The site on this target, a retrotransposon gag domain-containing protein from Pentapetalae, posed a problem of mixed chemistry. Its mostly helical surface set flexible methionines and small aliphatic side chains beside serines, an asparagine and a lysine. A binder had to cover the greasy part without stranding the polar groups away from water.

Target sequence: MFLEKFFPDSRTTAIRKDISGIRQLGGESLYEYWERFKKLCASCPHHQISERLLLQYFYEGMNNMERSMIDVASGGALGDMTPVEARHMIEKMASNSQ

Starting minibinder, 72 residues: SELEDAKKLYEEFLEEVKGAKSSRELTEIFRKYLEQFMSAQARSKDPDVKELINQYMQGLVDEIKAAKRALQ

Backbone model:
């Protein structure tokens, strides 16, 4: 217990690695990708990754066309978007892909 | 028709791009028209219309990128 506080367990470390490396799969819609990402994050509620960094990882794994839409809307790599704006844009795009 | 409505929407977009004087204006125009095209695509039951709207949305990206480069 005390050591867990200072040294995250192997499950938490593995899930954080999975979050940081997440990629949209071939044939996967943006809706399916977003749902899978949310499920992965929810499986480790104590991942200690900021909303901004979570969204950055998601963005980096997006397919080219949908990522280009975010690039134009944000000035590049989510740059001009707050986390709230970025999440709203992703959710709108995901809903439309369904 | 949905095809005529999509064409008019794209023509309105091109006219707004012509009037834009900053990258910020172009970003706001892009966000506005992207949302409208996504809404039209969601309402349509015709796969050919959905594909045409995909092509219009690709055009939005291309036109805004070009317009931002022209401002530099």
């Amino acid at each position: 217990m005390f050591l867990e506080k200072f040294f995250p367990d192997s499950r938490t470390t593995a899930i954080r690695k999975d979050i940081s490396g997440i990629r949209q799969l071939g044939g996967e819609s943006l809706y399916e990708y977003w749902e899978r990402f949310k499920k992965l994050c929810a499986s480790c509620p104590h991942h200690q990754i900021s909303e901004r960094l979570l969204l950055q990882y998601f963005y980096e794994g997006m397919n080219n066309m949908e990522r280009s839409m975010i690039d134009v809307a944000s000035g590049g790599a989510l740059g001009d978007m707050t986390p709230v704006e970025a999440r709203h844009m992703i959710e709108k795009m995901a809903s439309n892909s369904q | 028709s949905e095809l005529e409505d999509a064409k008019k929407l794209y023509e309105e977009f091109l006219e707004e791009v012509k009037g834009a004087k900053s990258s910020r204006e172009l970003t706001e125009i892009f966000r506005k028209y992207l949302e409208q095209f996504m809404s039209a695509q969601a309402r349509s039951k015709d796969p050919d219309v959905k594909e045409l709207i995909n092509q219009y949305m690709q055009g939005l990206v291309d036109e805004i990128k070009a317009a931002k480069r022209a401002l530099q």

The binder faced the site with its second and third helices, and each candidate was made from the current lead and ranked against it. All structures and binding effects here were computed and would need checking by experiment.

## Candidate 1: R31Q, Y33F

On binder helix 2, R31 lay against target A73 and hydrogen-bonded to its backbone, while Y33 had no lasting target contact. Think of R31Q with Y33F as a predicted downgrade to binding.

Q31 only grazed target A73, M81 and M89, and F33 stayed out of the interface, although binder V61 picked up target V72. The lost hydrogen bond was a likely cost, but the two mutations were not separated.

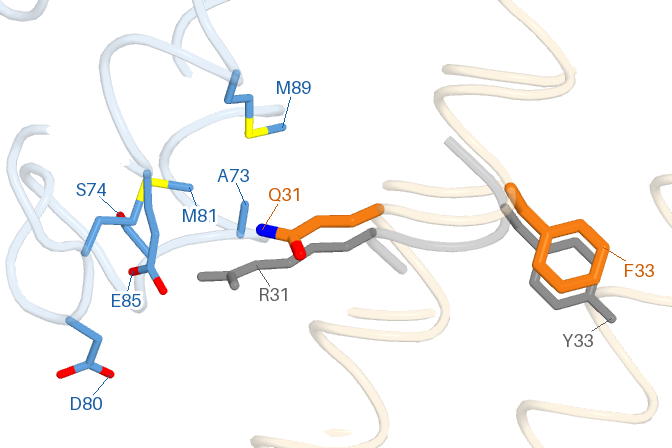
R31Q and Y33F near target A73, M81 and M89, with old side chains in gray, new ones in orange and target residues in blue. Each close-up shows one of several predicted models, with close polar atoms joined by dashes; the text follows the consensus of the predictions, so the two can differ.

## Candidate 2: T27M, K65F

Binder T27 on helix 2 rested on target A73, and binder K65 on helix 3 rested on target V72. Logged T27M and K65F. Predicted affinity for the target: much worsened.

The complex could not be modelled reliably, leaving no contacts to inspect. Two bulky hydrophobic groups may have fitted poorly around these small target residues.

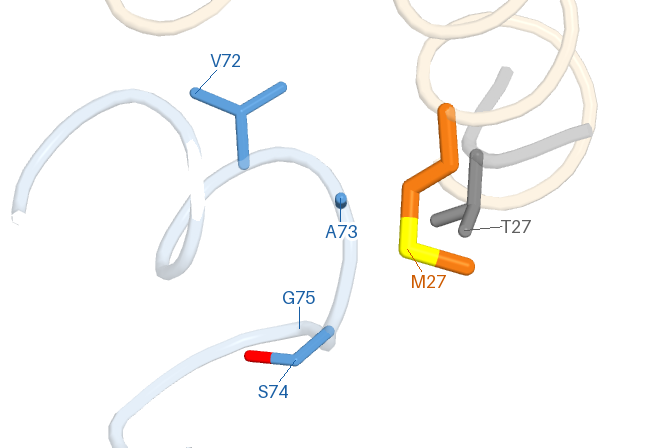
T27M beside target V72, A73, S74 and G75.

## Candidate 3: E35D, I64T

E35 on binder helix 2 lay along target K92 and formed a salt bridge with it, while I64 on helix 3 touched target V72. Tagged E35D and I64T; the binder was now predicted to bind the target more readily. This became the current lead.

D35 kept the salt bridge without lying along the lysine, and T64 still met target V72. Smaller side chains may have let the helices settle more comfortably, though neither mutation could be credited alone.

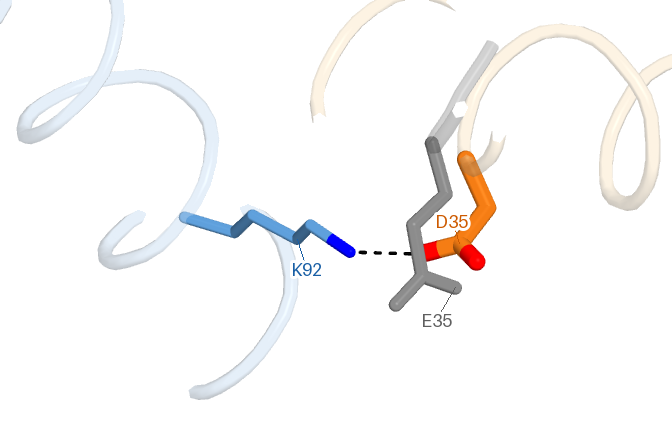
E35D beside target K92.

## Candidate 4: R31L, K68H

Binder R31 still held the backbone of target A73, while K68 on binder helix 3 only brushed target V72. Think of R31L with K68H as a downgrade to modelled binding.

L31 stayed against target A73, but its side chain could not donate a hydrogen bond, and H68 had no persistent contact. As with Q31, the result suggested that the bond from arginine was useful.

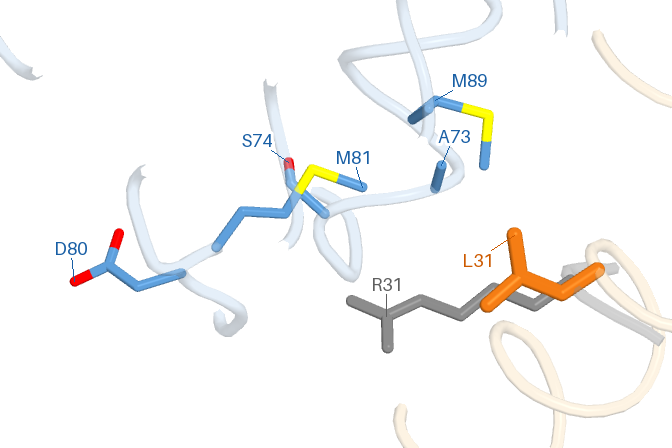
R31L near target A73, S74, D80, M81 and M89.

## Candidate 5: F30Q

F30 on binder helix 2 spread its ring over target M69, V72 and A73. Logged F30Q. Computed affinity for the target: sharply worsened.

No dependable bound structure emerged. This single mutation pointed to F30 as an anchor, probably because its ring covered a nonpolar patch where a buried amide would find few partners.

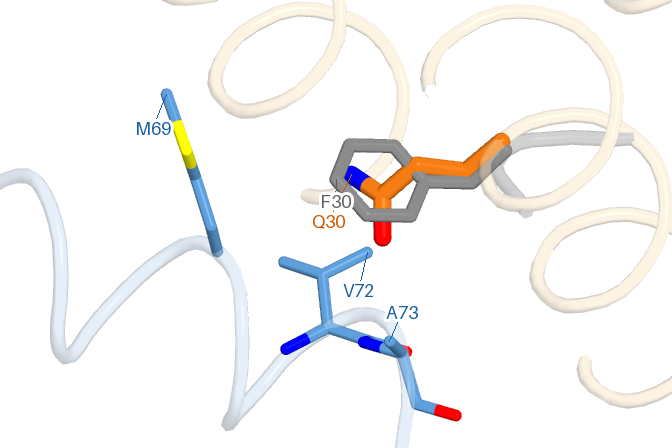
F30Q overlaid on the earlier design's pose, with target M69, V72 and A73.

## Candidate 6: L34Q, T64Y

L34 on binder helix 2 made only glancing contact with target M69, and binder T64 sat against target V72. Tagged L34Q and T64Y; the binder was now expected to bind far less readily.

Its placement on the target became uncertain. A polar amide beside the methionine, or a large ring in the space of a threonine, could each have been responsible.

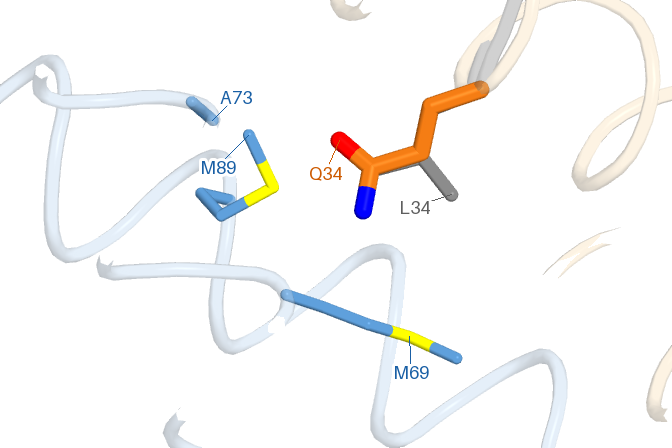
L34Q near target M69, A73 and M89.

## Candidate 7: V61M, K65E

On binder helix 3, V61 touched target M69 and K65 touched target V72. Think of V61M with K65E as a step down in predicted binding.

M61 reached across target S68, M69 and V72, and E65 stayed on target V72. The contacts did not explain the decline. Crowding by methionine or the charge reversal might have outweighed the broader coverage.

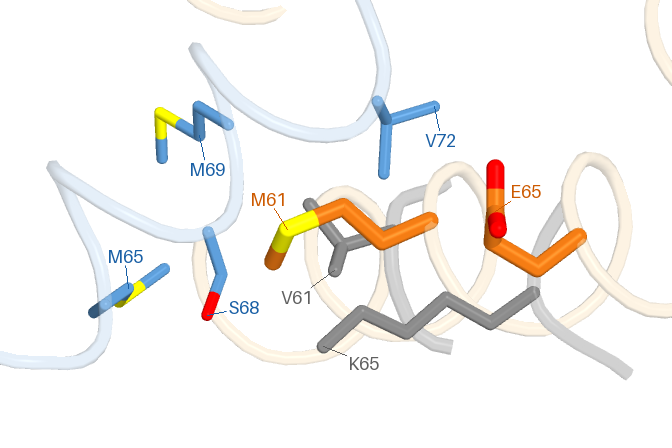
V61M and K65E against target M65, S68, M69 and V72.

## Candidate 8: L34V, S39R

On binder helix 2, L34 skimmed target M69 and S39 scarcely reached target K92. Logged L34V and S39R. Predicted affinity for the target: improved. Both were carried into the current lead.

V34 settled onto target M69, while R39 lay against target N96 and hydrogen-bonded to it. Binder D35 also gained packing and a hydrogen bond with that asparagine, and binder M38 exchanged target K92 for M69. The helix seemed to have reseated to suit both the nonpolar and polar parts of the site, through either mutation or both.

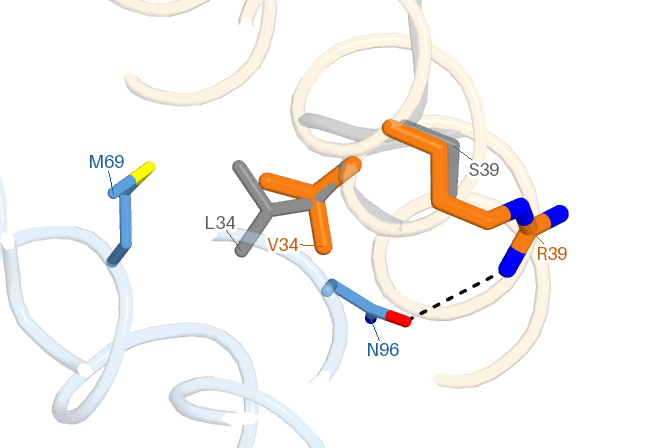
L34V and S39R with target M69 and N96, the old binder overlaid on the new pose.

## Candidate 9: F30R, R39Y

Binder F30 covered target M69, V72 and A73, and binder R39 held target N96. Tagged F30R and R39Y; the binder was now predicted to bind much less readily.

There was no trustworthy docked arrangement. A charge on the hydrophobic patch was the likelier cause, given F30Q, but tyrosine at binder position 39 may have added to the loss.

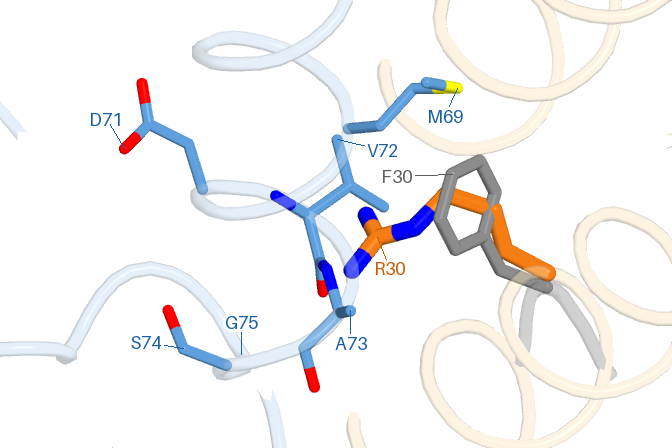
F30R overlaid on the earlier design's pose, near target M69, D71, V72 and A73.

## Candidate 10: D35E, Q58L

Binder D35 touched target K92 and N96, with a salt bridge to the first and a hydrogen bond to the second. Q58 on binder helix 3 leaned on target M65. Think of D35E with Q58L as a large downgrade to computed binding.

E35 still touched target N96 but lost both polar interactions, while L58 remained on target M65. The longer acid may have fitted poorly in this space, although a cost from L58 could not be excluded.

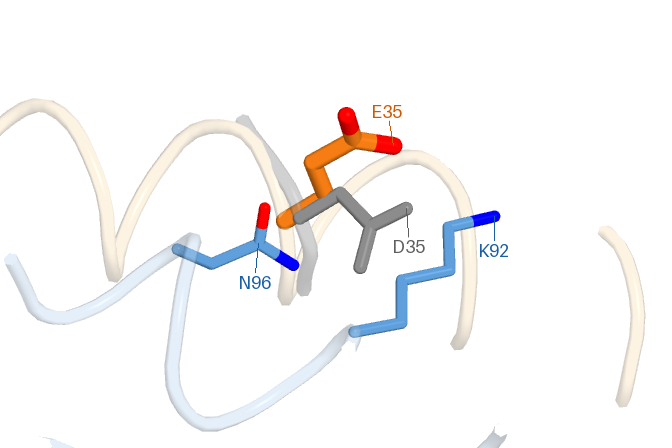
D35E beside target K92 and N96.

## Candidate 11: A42H

A42 on binder helix 2 sat against target S97, near the end of the target chain. Logged A42H. Modelled affinity for the target: greatly worsened.

H42 contacted target Q98 and hydrogen-bonded to its backbone, and binder M38 gained target S97. However, M38 left target M69, and binder D35 lost its salt bridge to target K92 and its packing on N96. The larger ring probably displaced the helix, at a cost that the new bond did not repay.

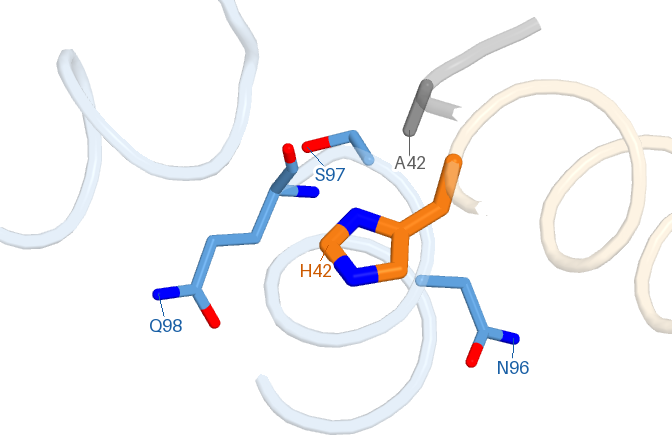
A42H beside target N96, S97 and Q98.

## Candidate 12: T27H, V61Y

Binder T27 contacted target A73, and binder V61 fitted against target S68 and M69. Tagged T27H and V61Y; the binder was now computed to bind far less readily.

No bound position could be assigned with confidence. Both positions had now fared poorly twice with larger residues, which suggested limited room, though each test included a second mutation.

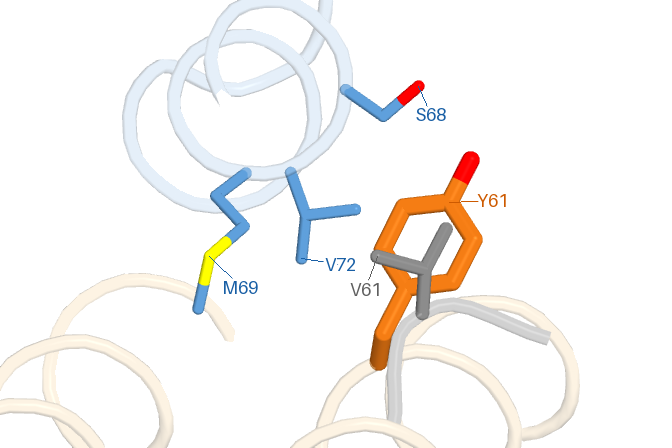
V61Y near target S68, M69 and V72.

## Candidate 13: M57W

M57 on binder helix 3 lay against target M69. Think of M57W as a major downgrade to predicted binding.

The binding geometry was left unresolved. A flexible methionine can mould itself to another, whereas the large, rigid indole probably could not fit between the helices.

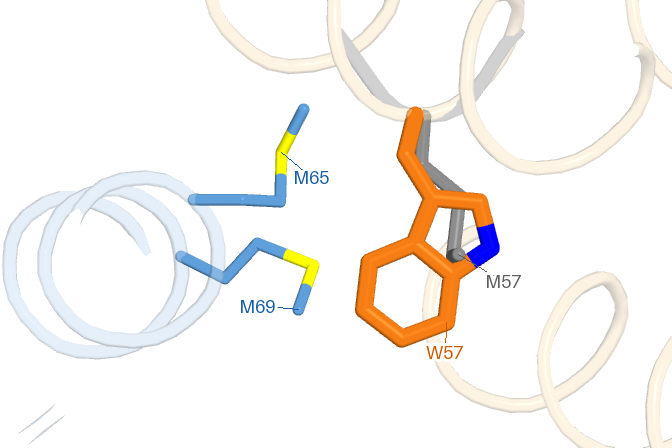
M57W overlaid on the earlier design's pose, with target M65 and M69.

## Candidate 14: D35A

Binder D35 rested on target K92 and N96, pairing with the lysine's charge and hydrogen-bonding to the asparagine. Logged D35A. Predicted affinity for the target: improved. This became the current lead.

A35 only grazed target N96, but binder R39 gained a backbone-to-backbone hydrogen bond with that residue. Alanine may have allowed a closer approach and avoided the cost of stripping water from a carboxylate. The salt bridge was dispensable, and every comparison at this position had favored the shorter side chain.

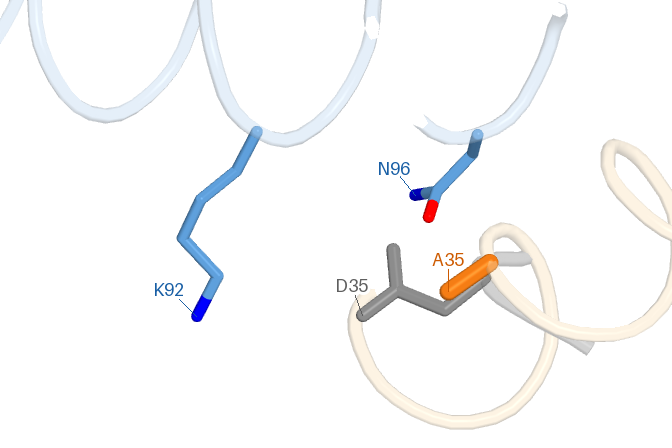
D35A beside target K92 and N96.

## Candidate 15: F30I, K68M

Binder F30 spanned target M69, V72 and A73, while binder K68 lightly touched target V72 and G75. Tagged F30I and K68M; the binder was now expected to bind less readily.

I30 reached only target V72, which binder V61 also picked up, and binder M68 remained as peripheral as the lysine. Isoleucine appeared better tolerated than glutamine or arginine, but probably lacked the breadth to cover the patch.

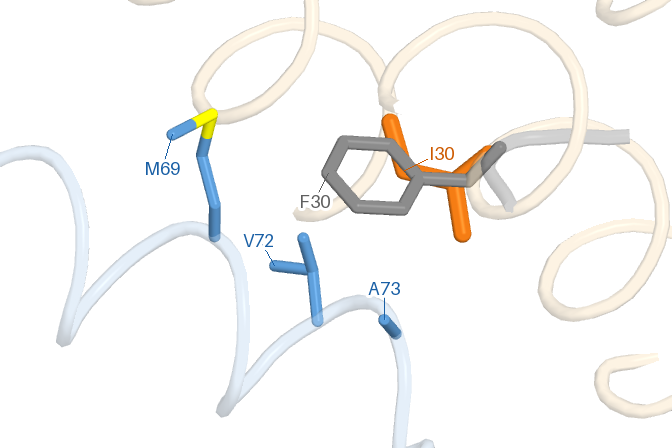
F30I with target M69, V72 and A73.

## Candidate 16: F30R, R39Y

This pair recurred on the lead carrying A35. Binder F30 still covered target M69, V72 and A73, and binder R39 now held target N96 through both backbone and side chain. Think of F30R with R39Y as a steep downgrade to modelled binding here too.

Again no reliable complex was obtained. Alanine at binder position 35 apparently could not offset the pair, whose main liability was probably the charge on the hydrophobic patch.

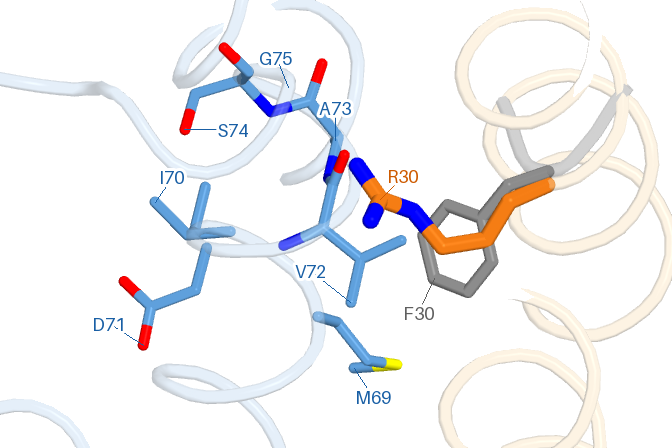
F30R overlaid on the earlier design's pose, along target M69 through G75.

## Candidate 17: R39K

Binder R39 lay along target N96 and hydrogen-bonded to it through backbone and side chain. Logged R39K. Predicted affinity for the target: roughly maintained. The current lead kept R39.

K39 preserved the packing and the backbone bond but lost the side-chain bond. That bond therefore seemed to add little, with either long, basic residue serving here.

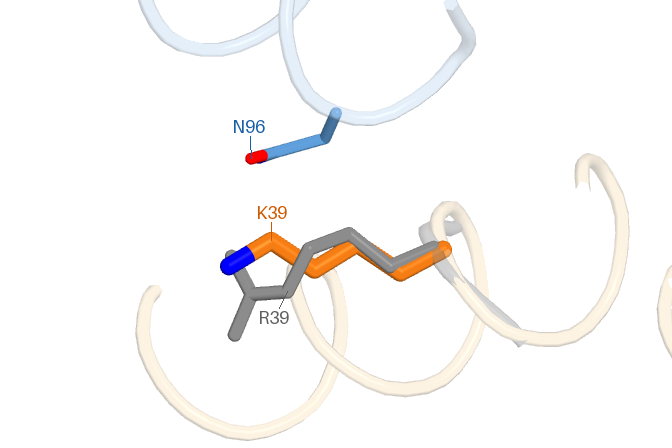
R39K beside target N96.

## Candidate 18: S44T

S44 sat in a binder loop with no sustained target contact. Tagged S44T; the binder was predicted to bind about as before, and the current lead kept S44.

T44 also stayed clear of the target, so the added methyl group presumably had little to influence.

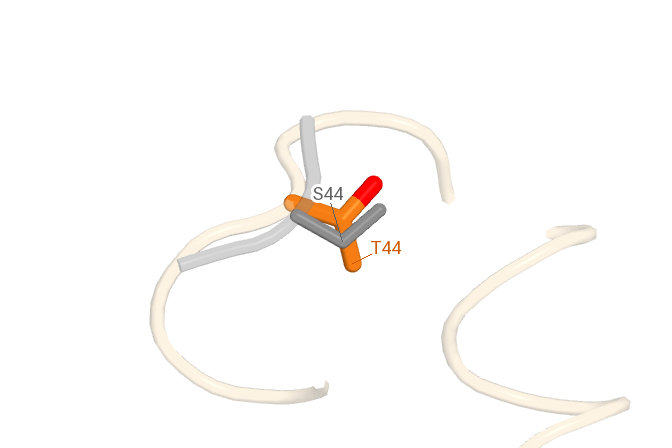
S44T, with no target residue near enough to draw.

## The final design and what the target favored

Candidate 14 was the best overall, with predicted binding far better than that of the start and a confidently modelled interface. It differed from the start by L34V, E35A, S39R and I64T.

Final sequence: SELEDAKKLYEEFLEEVKGAKSSRELTEIFRKYVAQFMRAQARSKDPDVKELINQYMQGLVDETKAAKRALQ

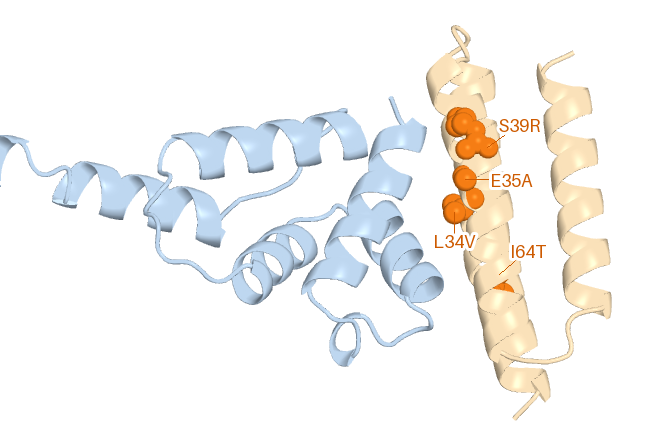
The whole final complex, with the target in pale blue, the binder in pale orange and side chains that differ from the start as orange spheres.

The predictions favored a closely fitted nonpolar cover over target M69, V72 and A73. On the binder, this meant a broad aromatic ring at F30, a flexible methionine at M57 and compact branched residues at V34, V61 and T64. Around them, binder R31 bonded to the backbone of target A73, binder K65 lay on target V72, and binder Q58 met target M65. Of these positions, only 30 and 57 were tested singly, so the other preferences were less certain.

At the polar end, the predictions favored a close approach to target N96 and S97. Binder M38 lay on target M93 and N96, alanines suited binder positions 35 and 42, and arginine or lysine served at 39. They disfavored polar or charged residues at binder position 30, an acid at 35, and bulky rings at 42 and 57, and probably also larger residues at 27, 61 and 64.